Mutational analysis of a minibinder against elongation factor P hydroxylase

The site on elongation factor P hydroxylase from Alteromonadales posed a problem of mixed chemistry. Its helices and loops placed nonpolar side chains among glutamines, charged residues and exposed backbone groups, so a binder had to cover the nonpolar surface while compensating any polar group that it separated from water.

Target sequence: MHHVDELIALFERTFYADYTTRLVRGEDEPIYLPADENCGYHRIVFAHGFFASALHEIAHWLVAGAERRTREDYGYWYCPDGRSKEQQQAFEQVEVHPQAIEWALSLAAGFPFNVSADNLGGEQTCRFRFQQRVYDKLVRLIEQGFNARTERLLQALSQHYQQPYPLTPERVQWQGIQEQHDAL

Starting sequence of the 94-residue minibinder: RRLTAEELHARARRIIRRAMAEYGLSDDLVWALLILLRADFEELDDDDEEDSESVLESLVDRFAEFFDDNDDGDGDNEEAFRAIADEFRQLLNQ

Predicted structure:
């Protein structure tokens, strides 16, 4: 059973002392807000109260370097007139790393993972190619190592949700992605 | 004399822009390469110069993948990516 309030508490226990950062339930839009004169801690705001949405935003935070974490961060480059083919492909490649991290977090939590492909061209083959890139990245991360913040959260999640730790490549299955899609 | 992450990022941007002028790369392609470059540098954590060099190593691989995805059979783009990759490797050897 996955309740977002448990994830909020676990994230705070894991990171507040060293990073002064909290996971916060928001409404319609995610955002990262650095600490300011009105709020003495940084906030990862996830939309809609969904467990998956929280993992998604945490994954972006885990990928974001120290300088990026000093700024408000709305995520994607917004393009009201549409993106060129080349821009779309660049944004897809940028998303591979955070979604690989989200997948790792999902495995550590015993929670189903789906790639977020909202900005892809809508073709099944484009979604499959993106899934392949995310899979390949996750396997490389498992073999080469995650950054320190990510390893710390993977360990905390695995302990809390009673999942095997560390992650291993055989935990990452194409069938798991397909099963998640079928359940939607 | 080691470059800071900020200096390395600035030099990488100049390499891409020079390749645009020399090989006639489109604005859209140059923007895409700059997006990839910025994203990778934005993953750098706390003042680790080894992480800065790692960014350029992985970026050569990212550009190779990006080029394969956008290969239109015109040799100019392939030549531009090779030139960029070579110049990035030269930066790593400073």
């Amino acid at each position: 059973m996955h309740h977002v309030d448990e994830l909020i508490a676990l994230f705070e226990r894991t990171f507040y002392a060293d990073y002064t950062t909290r996971l916060v339930r928001g409404e319609d839009e995610p955002i990262y807000l650095p600490a300011d004169e009105n709020c003495g801690y940084h906030r990862i705001v996830f939309a809609h109260g969904f467990f998956a949405s929280a993992l998604h935003e945490i994954a972006h935070w885990l990928v974001a370097g120290a300088e990026r974490r000093t700024r408000e961060d709305y995520g994607y480059w917004y393009c009201p007139d549409g993106r060129s083919k080349e821009q779309q492909q660049a944004f897809e490649q940028v998303e591979v790393h955070p979604q690989a991290i989200e997948w790792a977090l999902s495995l550590a939590a015993g929670f189903p993972f789906n790639v977020s492909a909202d900005n892809l061209g809508g073709e099944q083959t484009c979604r499959f190619r993106f899934q392949q890139r995310v899979y390949d990245k996750l396997v490389r991360l498992i073999e080469q190592g995650f950054n320190a913040r990510t390893e710390r959260l993977l360990q905390a999640l695995s302990q809390h949700y009673q999942q095997p730790y560390p992650l291993t490549p055989e935990r990452v299955q194409w069938q798991g992605i397909q099963e998640q899609h079928d359940a939607l | 004399r080691r470059l800071t992450a900020e200096e390395l990022h600035a030099r990488a941007r100049r390499i891409i822009r020079r390749a645009m002028a020399e090989y006639g790369l489109s604005d859209d392609l140059v923007w895409a390469l700059l997006i990839l470059l910025r994203a990778d540098f934005e993953e750098l954590d706390d003042d680790d110069e080894e992480d800065s060099e790692s960014v350029l190593e992985s970026l050569v691989d990212r550009f190779a993948e990006f080029f394969d995805d956008n290969d239109d059979g015109d040799g100019d783009n392939e030549e531009a990516f090779r030139a960029i990759a070579d110049e990035f490797r030269q930066l790593l050897n400073q």

All structures and binding effects described here were computed and would need to be confirmed by experiment.

In the starting model, binder helix 2 lay across target residues W77, E86, A90, F91 and V94. The end of this helix and the following loop met the backbone of target G65 and A66, while binder helix 3 reached target Q89, Q93 and R133. Each mutant was made from and compared with the template, meaning the best design up to that point. Below, target residues are labelled as such, and all others belong to the binder.

1. With D45W in the loop and R62V in helix 3, predicted affinity fell sharply, and the template was retained. D45 had formed salt bridges with target R69 and R149 and a hydrogen bond to the backbone of target A66. The tryptophan rested against target E67 instead, and although D46 took over the salt bridges, L44 lost its backbone hydrogen bond to target A66. V62 still bonded to target Q93, through backbone, but F66 lost contact with target E86 and Q93. Disruption of the loop was a plausible cause, though the mutations were not tested separately.

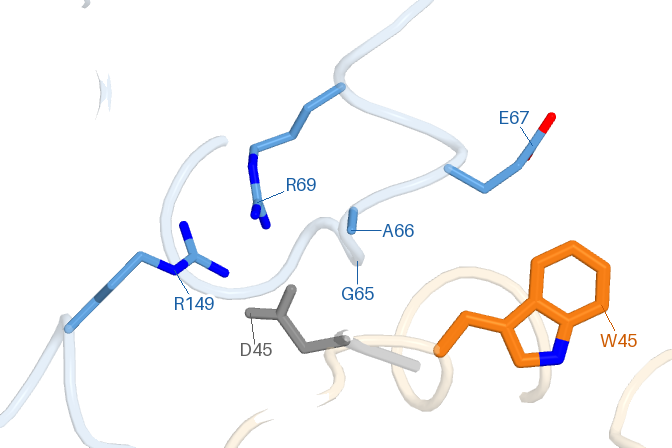
The D45W mutation, with the old side chain in gray, the new one in orange and target G65, A66, E67, R69 and R149 in blue. Only one of the repeated predictions is pictured each time, with dashes for its possible hydrogen bonds; the text counts only contacts that most of the models share.

2. The mutant combining L36R in helix 2 with L44P in the loop scored far below the template and was discarded. L36 had packed against target A90, and L44 had bonded backbone to backbone with target A66. The mutant could not be placed reliably on the target, so its contacts were unknown. Either change could have been responsible, since arginine brought charge to a nonpolar contact and proline removed a backbone NH.

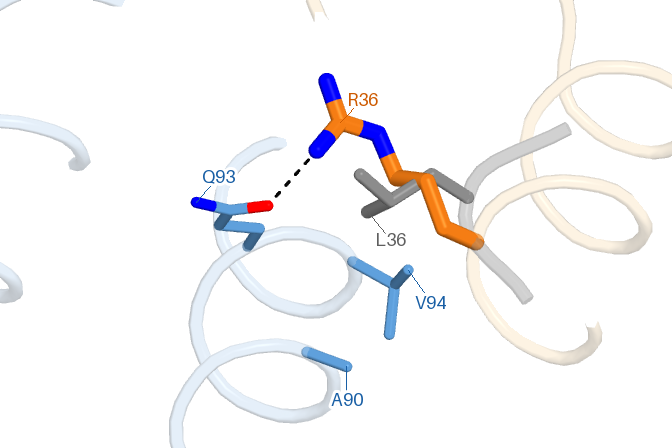
L36R shown with target A90, Q93 and V94.

3. D69W in helix 3 left computed binding essentially unchanged and was not kept. The aspartate's salt bridge with target R133 gave way to packing of the indole against target E92, Q93, R129 and R133. E65 picked up a salt bridge with target R133, while I35 lost contact with target W77. The gains and losses appeared to offset each other.

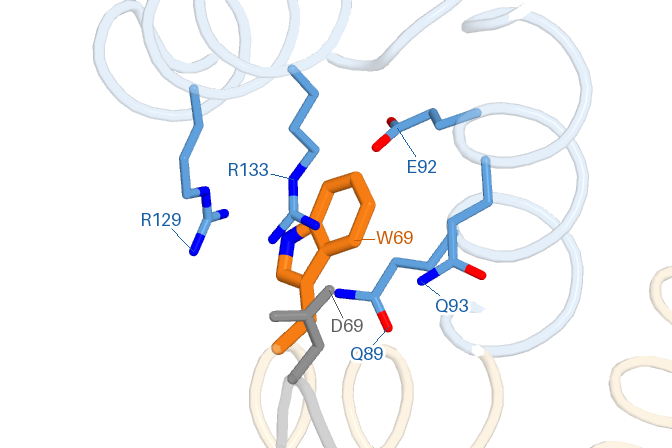
D69W beside target Q89, E92, Q93, R129 and R133.

4. On introducing L36P in helix 2, computed binding went down steeply, and the template stood. The leucine had rested on target A90, whereas the proline mutant yielded no dependable model of the complex. Proline cannot donate a helical hydrogen bond, so it probably distorted the helix that supplied much of the interface.

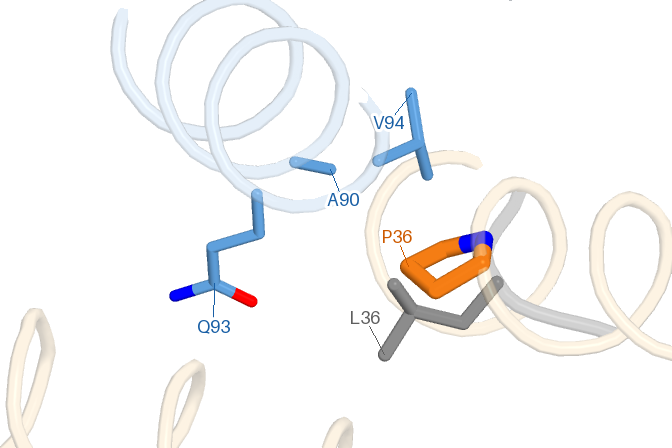
L36P shown with target A90, Q93 and V94.

5. The helix 3 mutant E65D scored about level with the template and was not adopted. E65 had only grazed target Q93, and the shorter aspartate had no lasting contact. R62 and F66 lost their interactions with target Q93, and I35 its contact with target W77, which suggested that these mattered little in this setting.

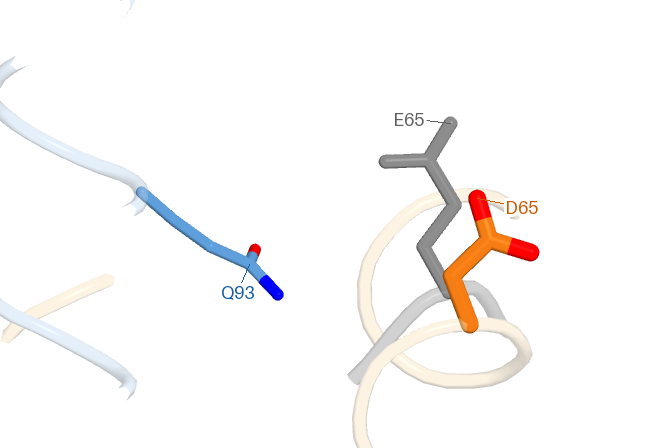
E65D shown with target Q93.

6. D28E and E43Q, both in helix 2, were together expected to give a weaker binder and were dropped. E28 still touched target S84 but no longer lay against the like-charged target E86. Q43 preserved the glutamate's packing against target V63 and its hydrogen bond to target H97. I35 lost target W77, as it had in mutants with unchanged scores. A neutral amide may have been a poorer partner for the histidine, but the contacts gave no clear explanation.

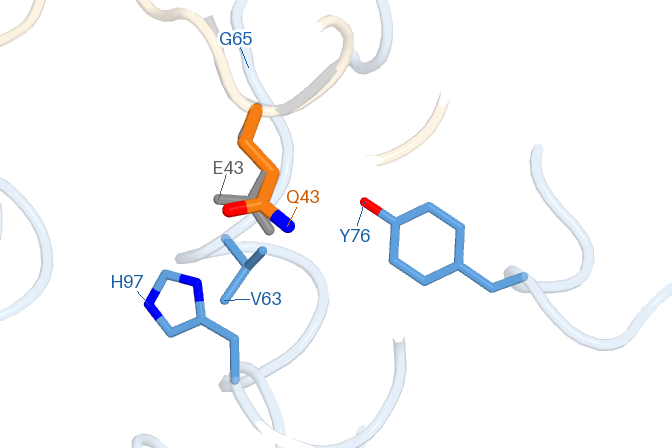
E43Q among target V63, G65, Y76 and H97.

7. Predicted affinity held steady with the loop mutation D46Q, which was not carried forward. D46 had been in marginal contact with target A66, and the glutamine found no stable partner. The contact of I35 with target W77 again disappeared. The charge at position 46 seemed dispensable while D45 was present.

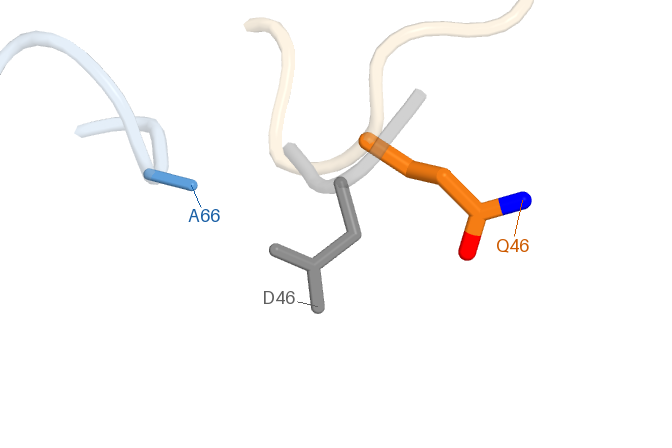
D46Q shown with target A66.

8. With N70V in helix 3, predicted affinity rose, and this mutant became the template. The asparagine had hydrogen-bonded to target Q89, whereas the valine packed against target E86 and Q89. Nearby, D69 gained contact with target Q89 and a hydrogen bond to target Q93, while at the end of helix 2, E42 came close to the like-charged target E67. An exposed hydrogen bond competes with water, so covering the aliphatic parts of these polar target side chains may have been worth more.

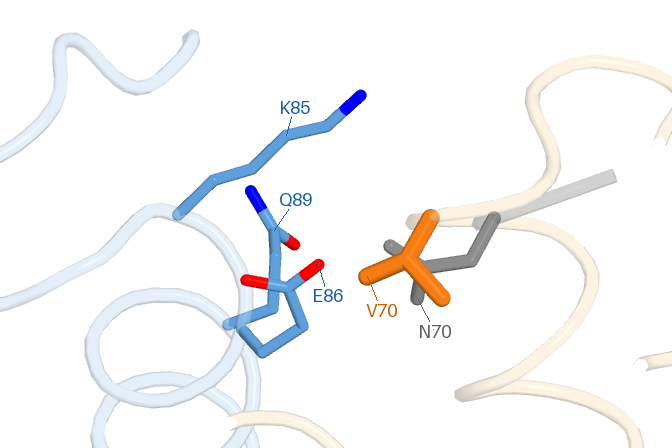
N70V beside target K85, E86 and Q89.

9. When I35M and E42G were combined in helix 2, computed binding went up, and both joined N70V in the template. I35 had touched target F91, while the longer, flexible methionine spread over target W77, A90 and V94. G42 kept the backbone hydrogen bond to target G65 but gave up salt bridges with target R68 and R71 and a hydrogen bond to target Y76. It also removed a negative charge near target E67. Elsewhere, W31 gained contact with target Q87, and V70 with target K85. Fuller nonpolar packing, relief of repulsion or both could have accounted for the result, as neither mutation was tested alone.

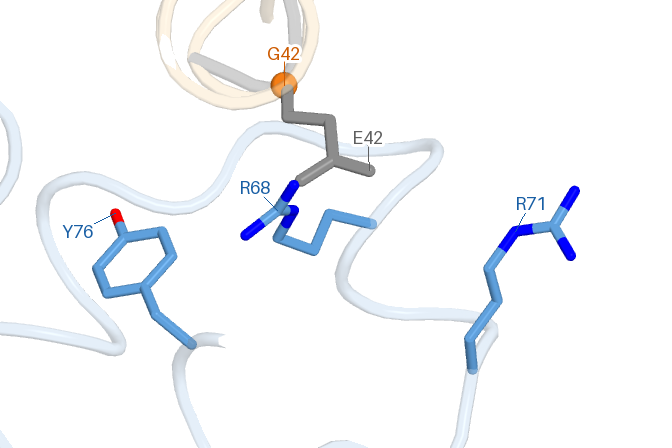
E42G shown with target R68, R71 and Y76.

10. The mutant carrying W31D in helix 2 and F66M in helix 3 was expected to be a much weaker binder and was rejected. W31 had lain against target W77 and Q87, whereas the aspartate scarcely reached the latter. M66 retained target Q89 and A90 but lacked the phenylalanine's contacts with target E86 and Q93. Other binder residues picked up contacts there, but D45 lost its salt bridge with target R149. The removal of broad aromatic surfaces probably contributed, although the share of each was unresolved.

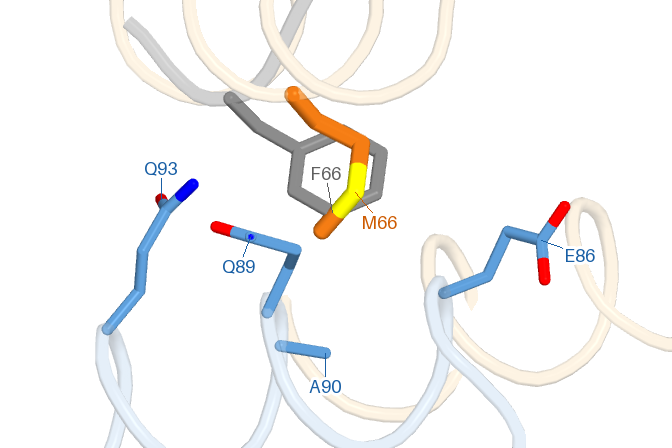
F66M among target E86, Q89, A90 and Q93.

11. For L36V in helix 2 with R62E in helix 3, predicted affinity fell, leaving the template unchanged. The valine kept contact with target A90 and added target Q93. E62 only brushed target Q93, without the arginine's hydrogen bond to its backbone, and packing of F66 against target Q93 and of E65 against target R133 was lost. The missing hydrogen-bond donor and valine's lower helix propensity were both possible causes.

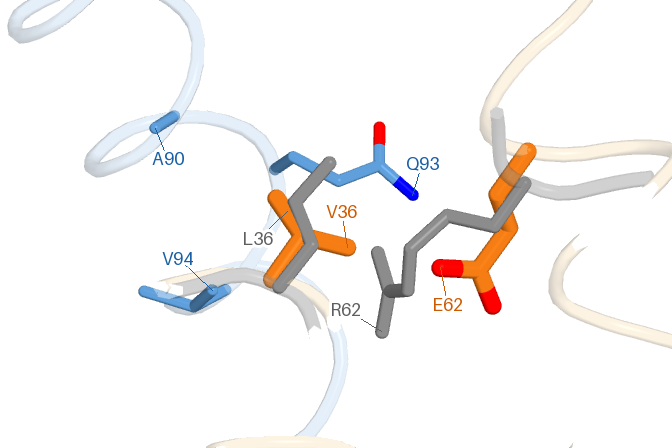
L36V and R62E shown with target A90, Q93 and V94.

12. A5L in helix 1 scored below the template and was set aside. Neither alanine nor leucine made lasting contact with the target. The mutant nevertheless lost the backbone bond between L44 and target A66, along with the packing of D28 against target E86 and of D45 against target G65. The larger side chain may have shifted the binder's helices, but no direct contact explained the result.

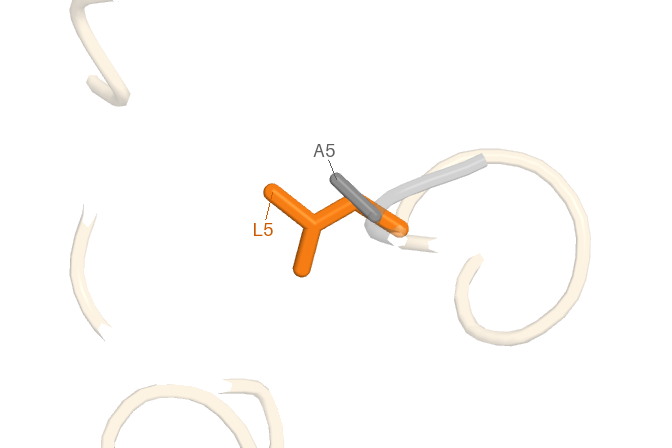
The A5L mutation, with no target residue near enough to be drawn.

13. Computed binding went down with D45E in the loop and F66M in helix 3, and neither was kept. E45 maintained the salt bridges with target R69 and R149 but no longer lay against target G65. M66 held target E86, Q89 and A90 while losing target Q93, and D69 lost its salt bridge with target R129. Preserving charge and nonpolar character was thus not enough, which suggested that shape mattered at one or both positions.

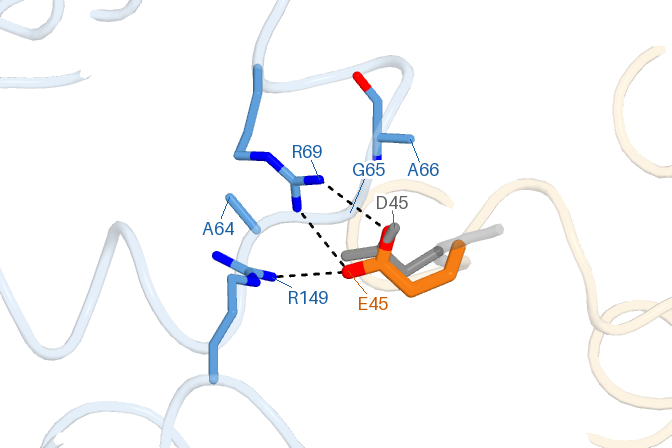
D45E among target A64, G65, A66, R69 and R149.

14. The loop mutant L44N scored far below the template, which was retained. The leucine's backbone had hydrogen-bonded to that of target A66, whereas the asparagine only skimmed target A64, G65 and A66. Its neighbour D45 lost target G65 and the salt bridge with target R69, which passed to D46, and E6 approached the like-charged target E67. Because a side-chain change removed a backbone bond, the leucine probably served to hold the loop in position.

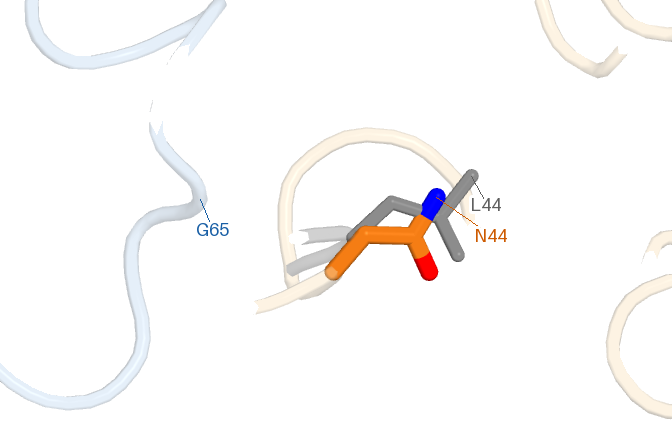
L44N shown with target G65.

15. N77D in helix 4 made no appreciable difference to predicted affinity and was not adopted. Neither residue engaged the target steadily, and the other contacts were unchanged, consistent with a position outside the interface.

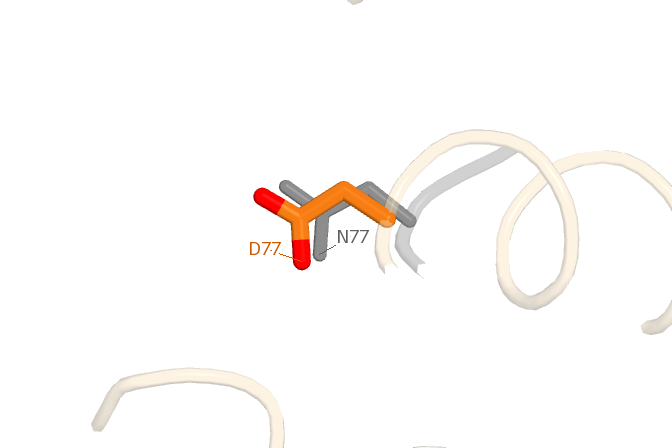
The N77D mutation, with no target residue near enough to be drawn.

16. With L44Q in the loop and D69R in helix 3, predicted affinity fell by a large margin, and the template was kept. Q44 lost the backbone bond to target A66 and made only glancing contact there and at target G65. D69 had hydrogen-bonded to target Q89 and formed salt bridges with target R129 and R133. The arginine packed against target Q89 and R133 but set its positive charge beside the latter, which also lost its salt bridge with binder E65. Given the result for L44N, a polar residue at position 44 may have sufficed, so the cost of the charge reversal remained uncertain.

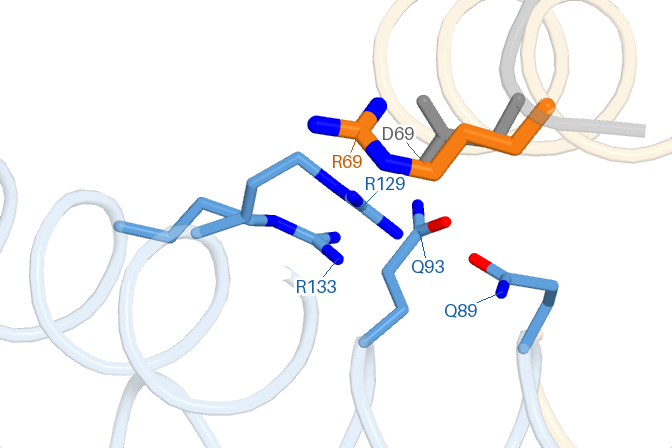
D69R beside target Q89, Q93, R129 and R133.

The best design overall was mutant 9, which carried I35M, E42G and N70V and was expected to be a stronger binder than the starting design. Its interface was predicted with confidence.

Final sequence: RRLTAEELHARARRIIRRAMAEYGLSDDLVWALLMLLRADFGELDDDDEEDSESVLESLVDRFAEFFDDVDDGDGDNEEAFRAIADEFRQLLNQ

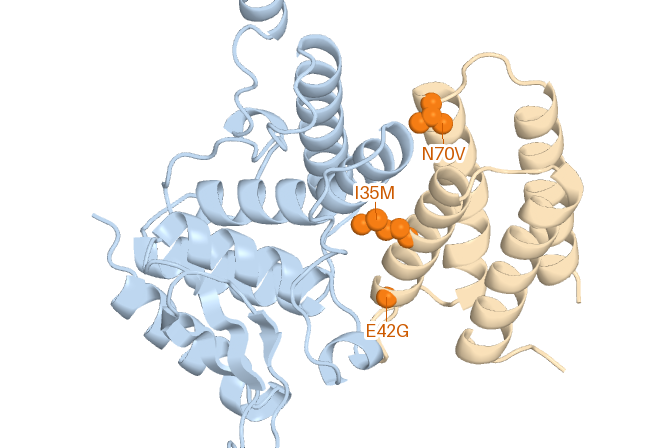
The final complex, with the target in pale blue, the binder in pale orange and the side chains that differ from the start as orange spheres.

Taken together, the predictions favored a nonpolar binder face over target W77, A90 and V94 and the neighbouring polar side chains, supplied by W31, M35, L36 and A39 in helix 2 and F66 and V70 in helix 3. Valine at position 70 was the only gain isolated by a single mutation. Methionine at 35 and glycine at 42 were favored as a pair, and support for aromatic residues at 31 and 66 came only from double mutants.

Beside this face, the predictions favored backbone pairing of positions 42 and 44 with target G65 and A66, with leucine at 44 and an aspartate at 45 facing target R69 and R149. The favored design also kept E43 against target H97, R62 at the backbone of target Q93, and acidic residues at 65 and 69 near target R133, although aspartate at 65 and tryptophan at 69 were each tolerated in the starting design. Positions 46 and 77 accepted the polar substitutions tried. The clearest changes to avoid were proline at 36 and a polar side chain at 44, followed by leucine at 5, even though that position lay away from the target.